Student: An aspartate on one of the target's strands meets a serine and an arginine from the nanobody, and I'd like to explore the interface around it.
The target is a bacterial DUF4258 domain-containing protein: MNDIVAIVKKIKNRQYEFSKHAVDQTISRDISVSEVEQAISDNAVIIEDYPNDKYGPSCLILGYTQNGRPLHIQCSYPSRWLIKIITLYQPNPELWLENRVRKSK
The starting nanobody is: QVQLQESGGGLVQAGGSLRLSCVASGRSISNHNMVWFRQAPGKERKFVAAINSRGIDYAESVKGRFTISRDNAKNTVHLQMNSLKPEDTAVYYCHSSNPGRGEYYWGKGTQVTVSS

This is the structural model for those sequences.
Amino acid sequence: MNDIVAIVKKIKNRQYEFSKHAVDQTISRDISVSEVEQAISDNAVIIEDYPNDKYGPSCLILGYTQNGRPLHIQCSYPSRWLIKIITLYQPNPELWLENRVRKSK
Amino acid sequence: QVQLQESGGGLVQAGGSLRLSCVASGRSISNHNMVWFRQAPGKERKFVAAINSRGIDYAESVKGRFTISRDNAKNTVHLQMNSLKPEDTAVYYCHSSNPGRGEYYWGKGTQVTVSS
């Protein structure tokens, strides 16, 4: 099973919603809905898995906007009718190696 | 606690193949995010390939030539490297993470040298 393909398909079909926290983050971090849709595209990858997350089962997606901006997007598994966007941010290069793995600490 | 040991590196002619292994000890890595990185002299570590419970991904420069796989019975991740090029020359590092436990580990690396 390839969850990223299912997630991308649901995003393209607008089968998703934002948590209240994620809405606040789009505003405070200047990340548009269009950028989220660009990032969750055919080149998107799941880089971390959170089956026991306190906000429900979820995963972390790495994707790039059209202009090359890296985004980390935490969302529910595609088994939900609507994908829930839980949190999102641009990864800090001081904390992430190649936007993919956490640096120590 | 997990310890990672890479093996399978060496000197190979361009066009050749190598199979790297990353053997984990201490704890099962079956649910870990396992990633291969490589580091050429004077450069940062660069992403090569990843495997986790949700999928497999490759750097564009290695797609179609490299294959990542996992053998959970042996607690091992492999990187099959075909059609090797001189630009693949680097130290290859295995990385293991389990974000639910806050655990991140690096192997010590294995040298791959591709001669023209």

Tutor: That is target Asp49, on the strand running from Val45 to Tyr50. The nanobody also contacts Asp3, Tyr77 and a loop carrying Leu97, Glu98, Arg100 and Val101. Positions are numbered sequentially, without an antibody scheme. Every structure and outcome here comes from computation rather than measurement. Each round is compared with the running best, initially your starting design.

Student: Does R54K/H95R make this nanobody a better binder?

Tutor: No, a far worse one by prediction. Binder Arg54, in CDR2, forms salt bridges with target Asp3 and Asp49, hydrogen-bonds to Tyr77 and rests on Ile46, while binder His95, in CDR3, lies against target Val101. The variant docks differently, with Lys54 against target Asn13 and Arg95 paired with target Glu17. Keeping a positive charge at 54 does not preserve the pose, though either replacement could be responsible.

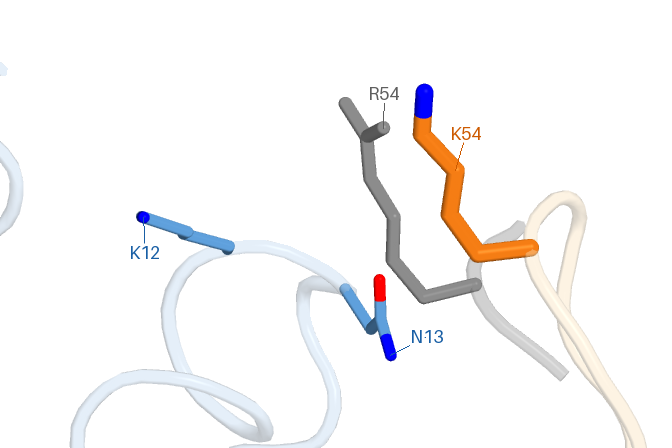
R54K near target Lys12 and Asn13, with the old binder laid onto the new pose, the old side chain gray, the new one orange and target residues blue. In every panel, a dashed line is a polar contact in that particular model; a bond that most other predictions lack is treated as absent in the text.

Student: Could S53I/P99R give the binder a tighter hold?

Tutor: No, the predicted hold is looser. In CDR2, Ile53 cannot replace the serine's hydrogen bond to target Asp49 and only grazes it. In CDR3, Arg99 keeps the proline's contacts with target Glu48 and Tyr50 and adds a salt bridge to Glu48, but approaches target Arg102. The lost bond or that repulsion may outweigh the gain.

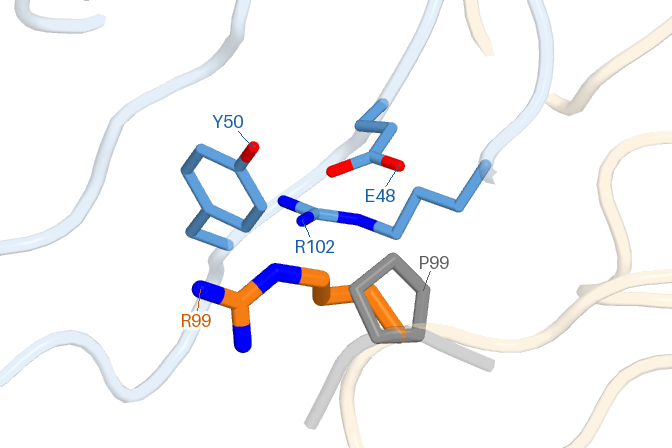
P99R with target Glu48, Tyr50 and Arg102.

Student: In the model, does N33R tighten or loosen the complex?

Tutor: It loosens the modelled complex greatly. Binder Asn33, in CDR1, hydrogen-bonds to the backbone of target Ile47. Arginine keeps that bond, leans on Ile47 and also reaches the backbone of target Arg100. However, binder Ser53 loses its bond to target Asp49, which may be the cost of fitting the longer side chain.

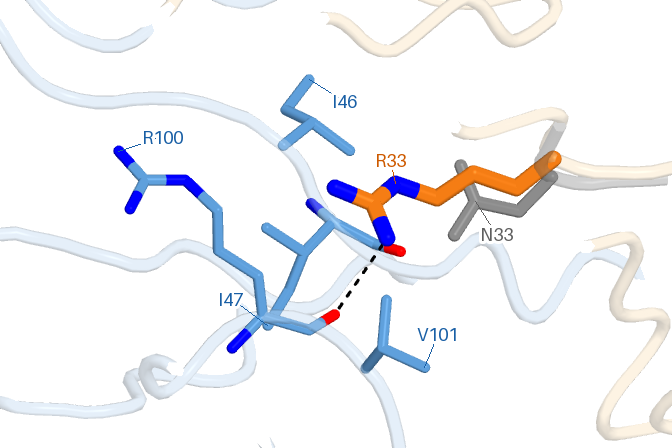
N33R with target Ile46, Ile47, Arg100 and Val101.

Student: Can I order S53R/R54Y without worrying about losing binding?

Tutor: By prediction, yes: binding should improve. Binder Arg53 turns the serine's hydrogen bond with target Asp49 into a salt bridge. Tyr54 gives up the old arginine's salt bridges and its Tyr77 contact, but lies against target Asp3, Ile46 and Asp49 and hydrogen-bonds to Asp49. The pair seems to divide the work, one supplying charge and the other a broad ring. Both enter the running best.

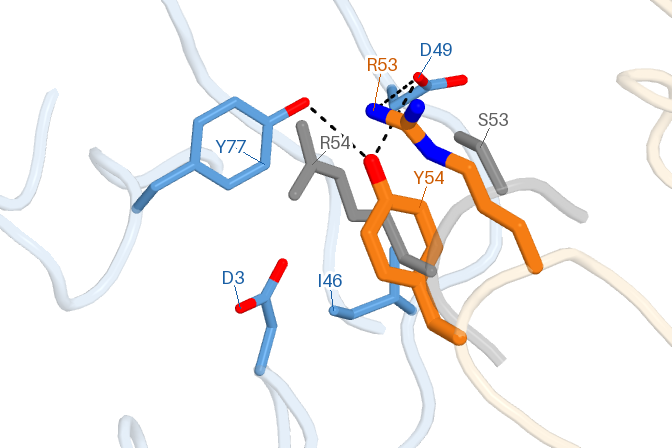
S53R/R54Y with target Asp3, Ile46, Asp49 and Tyr77.

Student: Does the Y54D/H95R variant show enhanced affinity over the running best?

Tutor: No, predicted affinity is sharply diminished, and no reliable binding arrangement emerges. In the earlier pose, binder Asp54 would put negative charge beside target Asp3 and Asp49, while Arg95 would bring a long, charged side chain to the hydrophobic target Val101. Either could be disruptive.

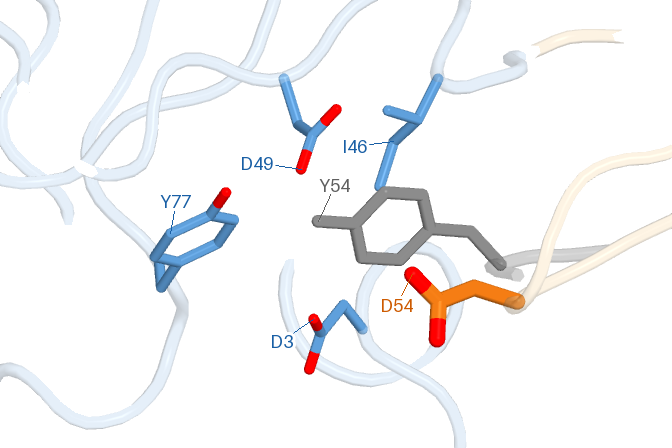
Y54D near target Asp3, Ile46, Asp49 and Tyr77, with the variant laid onto the earlier design's pose.

Student: Does D57T make it a better binder?

Tutor: No, the prediction is much worse. Binder Asp57, in CDR2, rests on target Val45 and forms a salt bridge with target Arg100. Threonine keeps the Val45 contact and hydrogen-bonds to Arg100, so the missing negative charge is the likely cause.

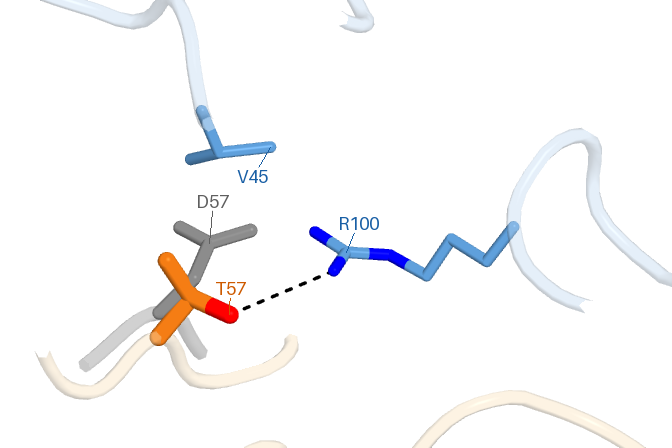
D57T with target Val45 and Arg100.

Student: Could H95M/Y104N strengthen its hold?

Tutor: No, the expected hold is far looser. These CDR3 replacements remove the rings that lie against target Val101 and Arg102, respectively. The model cannot place the variant with confidence, so I can neither describe new contacts nor divide the blame.

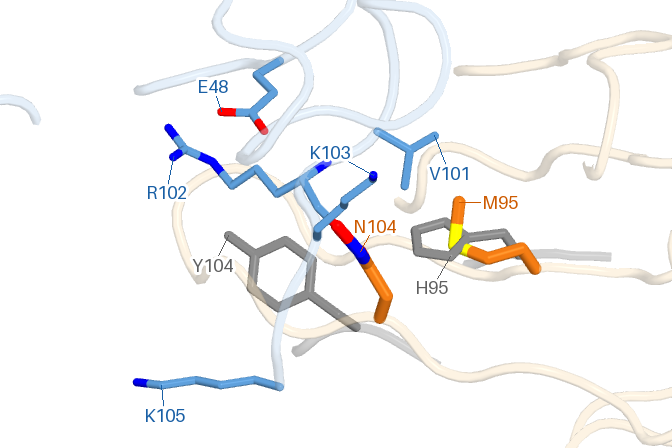
H95M/Y104N with target Glu48, Val101, Arg102, Lys103 and Lys105.

Student: Does N52L tighten or loosen the modelled complex?

Tutor: It loosens it severely, leaving no dependable pose. Binder Asn52, in CDR2, hydrogen-bonds to the backbone of target Ile46. Leucine is similar in size but has no polar group, so it probably leaves that backbone without a partner.

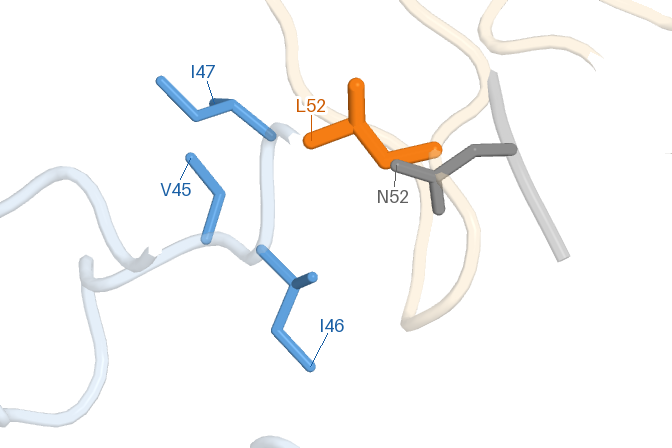
N52L near target Val45, Ile46 and Ile47, with the variant laid onto the earlier design's pose.

Student: Can I order D57Y and expect to keep binding?

Tutor: No, predicted binding drops steeply, and the docking becomes uncertain. Tyrosine cannot reproduce the binder aspartate's salt bridge to target Arg100, and its ring may also be too bulky beside target Val45.

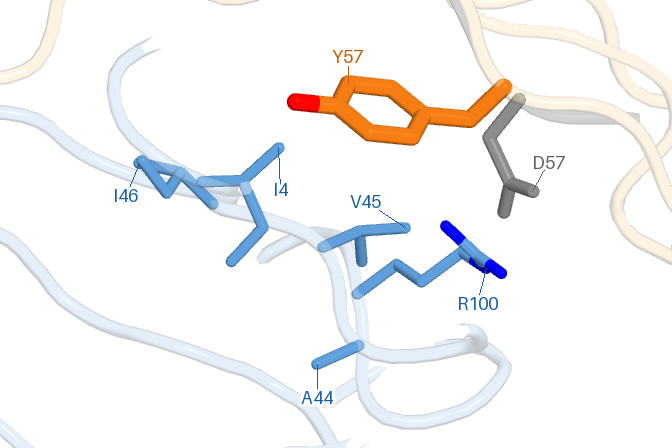
D57Y with target Ile4, Ala44, Val45, Ile46 and Arg100.

Student: Does R53Y/H95L enhance affinity over the running best?

Tutor: No, computed affinity is greatly diminished, with no convincing pose. Binder Tyr53 lacks the charge that pairs with target Asp49. Leu95 might seem a natural partner for target Val101, but it differs from histidine in shape and polarity. Their separate effects are unknown.

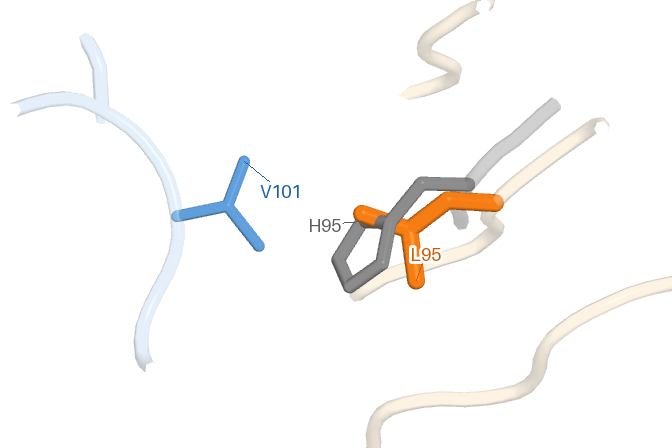
H95L with target Val101.

Student: Does N52F make a better binder?

Tutor: No, a much worse one in the model, again without a settled pose. Phenylalanine, like leucine, cannot hydrogen-bond to the backbone of target Ile46. Although the target's side chains here are hydrophobic, binder position 52 appears to serve the polar backbone.

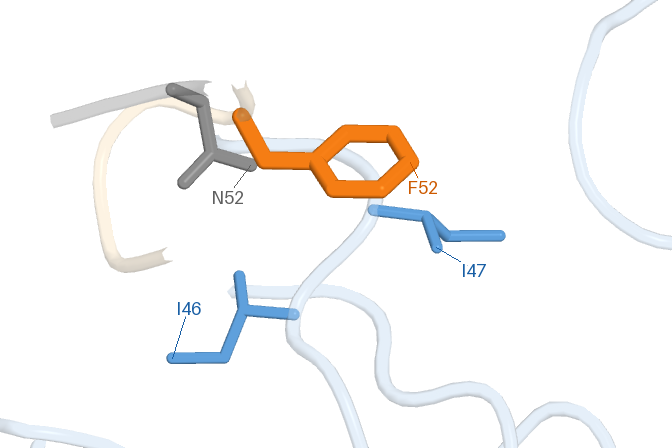
N52F with target Ile46 and Ile47.

Student: Could P99V give it a tighter hold?

Tutor: Yes, the predicted hold is tighter. In the running best, binder Pro99 lies against target Glu48, whereas valine contacts Tyr50 as well. Its branched side chain may fit this surface better, or removing proline may let CDR3 relax. The gain comes despite binder Asn33 losing its bond to the backbone of target Ile47. Val99 is carried forward.

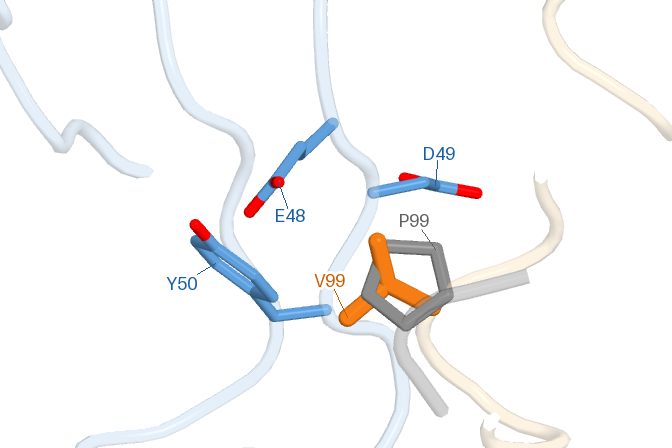
P99V with target Glu48, Asp49 and Tyr50.

Student: Does D57N tighten or loosen the complex in the model?

Tutor: It loosens the modelled complex considerably. Asparagine nearly matches aspartate in shape and still touches target Val45, but the salt bridge to target Arg100 becomes a hydrogen bond. Binder Arg45 also loses contact with target Leu97. So close a substitute points strongly to charge as the requirement.

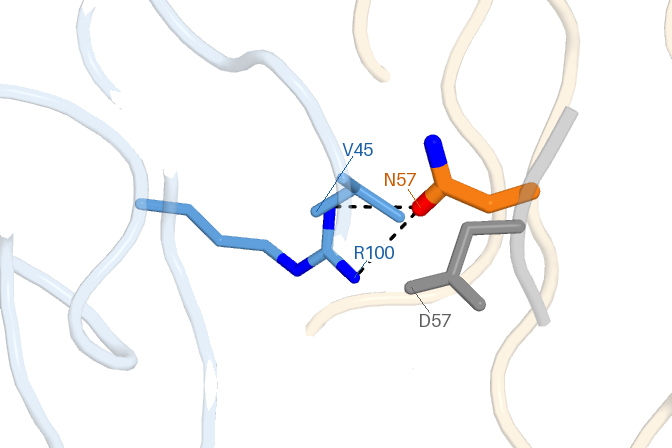
D57N with target Val45 and Arg100.

Student: Can I order Y104Q without risking binding?

Tutor: Yes, predicted binding holds about steady. Binder Tyr104 rests on target Arg102 and Lys105, and glutamine trades those contacts for a hydrogen bond to the Arg102 backbone. The ring seems dispensable, but with no gain the running best keeps tyrosine.

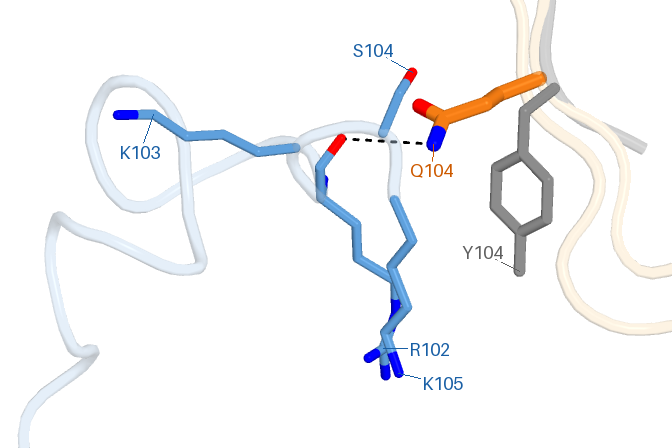
Y104Q with target Arg102, Lys103, Ser104 and Lys105.

Student: Does the Y54L variant show enhanced affinity?

Tutor: No, its predicted affinity is far lower. Leucine still touches target Ile46 and Asp49, but loses the Asp3 contact, the hydrogen bond to Asp49 and a bond from its own backbone to target Asn2. Binder Asn33 regains its bond to target Ile47 and binder Val35 meets target Val101, without compensating. Hydrophobic contact alone seems insufficient at 54.

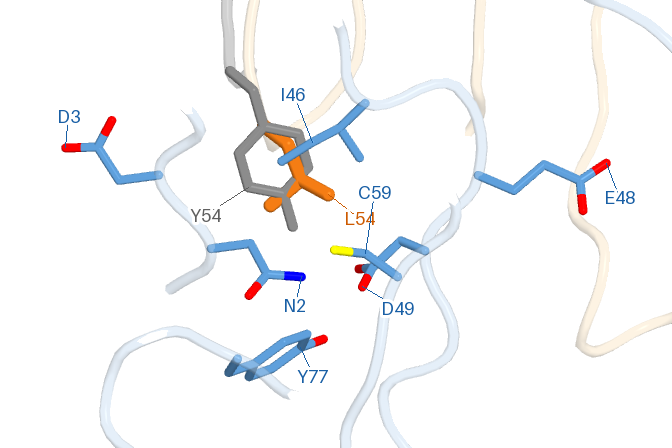
Y54L with target Asn2, Asp3, Ile46, Glu48, Asp49, Cys59 and Tyr77.

Student: Does Y54R/V99A improve the binder?

Tutor: No, it is predicted to be worse. Binder Arg54 recovers its salt bridges to target Asp3 and Asp49 and its bond to Tyr77, but loses the bond to Asn2. Ala99 still touches target Glu48 and Tyr50, with less surface. Elsewhere, binder Val35 meets target Val101 and binder Tyr104 hydrogen-bonds to target Arg102. Added contacts do not guarantee improvement, and these do not reveal which replacement is costly.

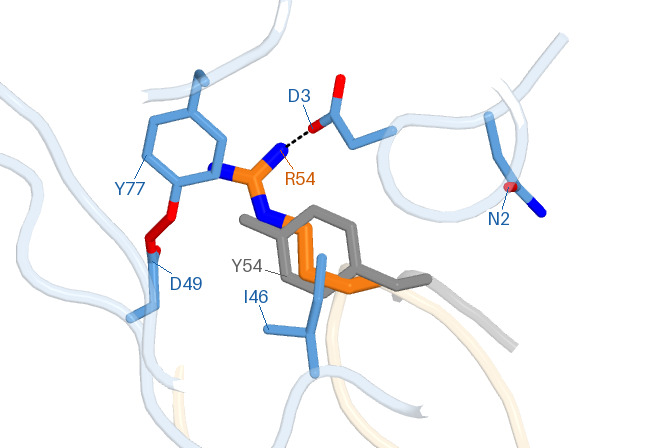
Y54R with target Asn2, Asp3, Ile46, Asp49 and Tyr77.

Student: Could D57L tighten the hold?

Tutor: No, the computed hold is much looser, and no trustworthy pose results. Leucine could in principle suit target Val45, but it offers target Arg100 no charge, a shortcoming it shares with threonine, tyrosine and asparagine.

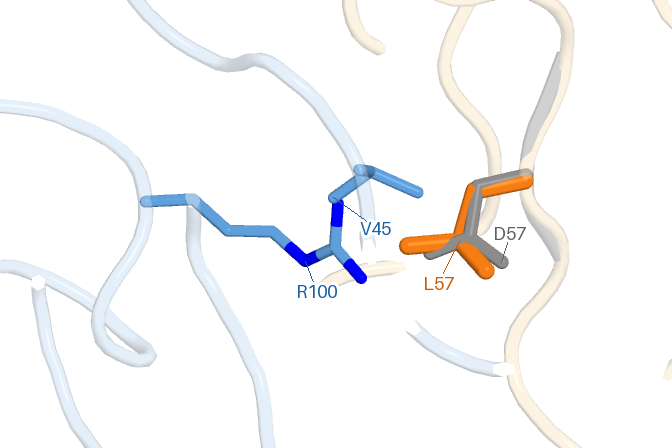
D57L near target Val45 and Arg100, with the variant laid onto the earlier design's pose.

Student: On the present running best, does N33R tighten or loosen the modelled complex?

Tutor: It tightens the modelled complex, and is carried forward. Binder Asn33 now only brushes target Ile47. Arginine lies against it and hydrogen-bonds to the backbone of target Arg100, despite the nearby like charge. Earlier, this replacement gave a large predicted loss along with Ser53's bond to target Asp49. Now binder Arg53 holds that aspartate, perhaps with more reach to spare, though positions 54 and 99 have also changed.

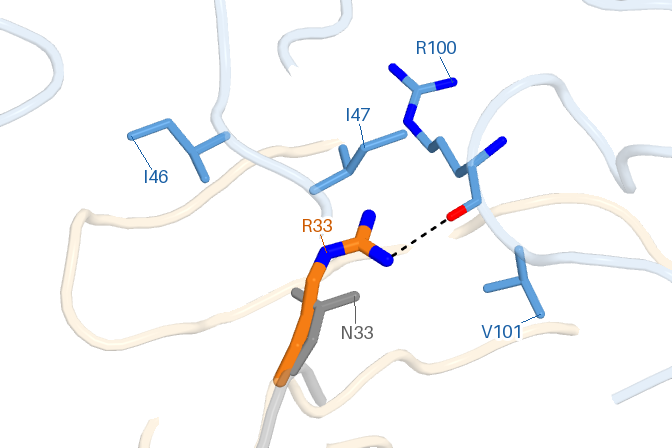
N33R with target Ile46, Ile47, Arg100 and Val101.

Student: Can I order Y54N/G100R without worrying about losing binding?

Tutor: No, binding is predicted to fall a long way. Binder Asn54 hydrogen-bonds to target Asp3 and touches Ile46, but loses Asn2 and Asp49. In CDR3, Gly100 scarcely reaches target Asp49 and Pro51, while its arginine replacement rests on Pro51. Binder Arg33 gains a bond to the target Ile47 backbone, Tyr104 shifts from target Lys105 to Arg102, and Trp106 loses its bond to the Lys105 backbone. Losing the ring at 54 is a plausible cause, but the arginine may contribute.

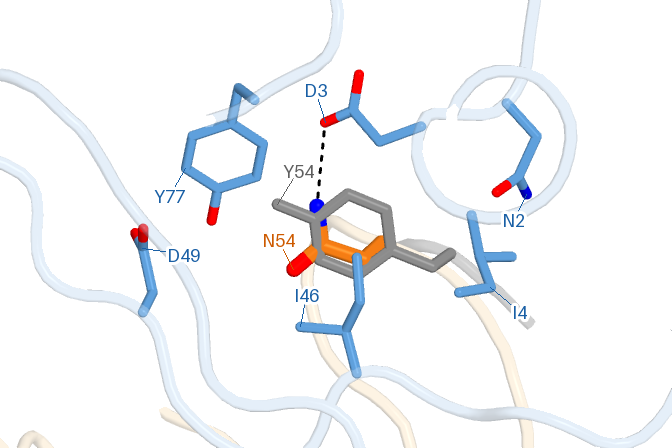
Y54N with target Asn2, Asp3, Ile4, Ile46, Asp49 and Tyr77.

Student: Which design comes out best overall?

Tutor: The one carrying N33R/S53R/R54Y/P99V, which is predicted to bind far better than the start and has a confidently modelled interface.
Its sequence is: QVQLQESGGGLVQAGGSLRLSCVASGRSISNHRMVWFRQAPGKERKFVAAINRYGIDYAESVKGRFTISRDNAKNTVHLQMNSLKPEDTAVYYCHSSNVGRGEYYWGKGTQVTVSS

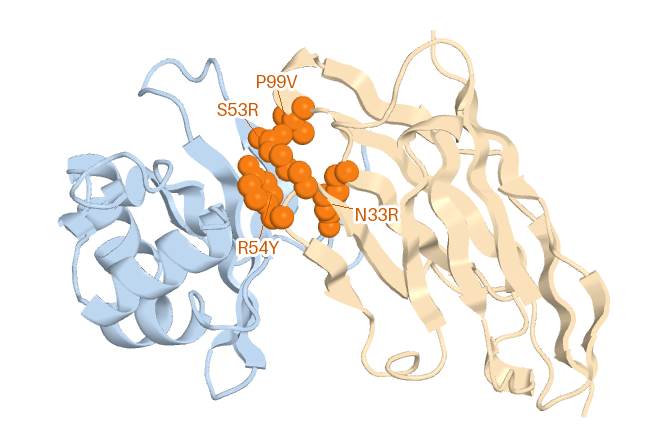
The whole final complex, with the target pale blue, the binder pale orange and the side chains that differ from the start as orange spheres.

Student: So what does this target want from a binder?

Tutor: The predictions favor a CDR2 matched closely in charge and hydrogen bonding. They want aspartate at 57 against target Arg100, asparagine at 52 for the target Ile46 backbone, and Arg53 with Tyr54 around target Asp49, the ring also covering Asn2, Asp3 and Ile46. They favor a compact, branched valine at 99 against target Glu48 and Tyr50, and arginine at 33 against target Ile47, though only with the other retained replacements present.

The binder's framework supports these contacts, with Phe37, Arg45, Phe47 and Trp106 on the target loop around Leu97 and Glu98, and Glu44 paired with target Lys103, but none of these is varied. Binder position 104 tolerates glutamine. His95, against target Val101, is prudent to keep, although it is only ever replaced alongside another residue.

The predictions argue against neutral side chains at 57, hydrophobic ones at 52, and trading the tyrosine at 54 for something smaller. They also warn against assuming that a replacement behaves the same way once other positions have changed.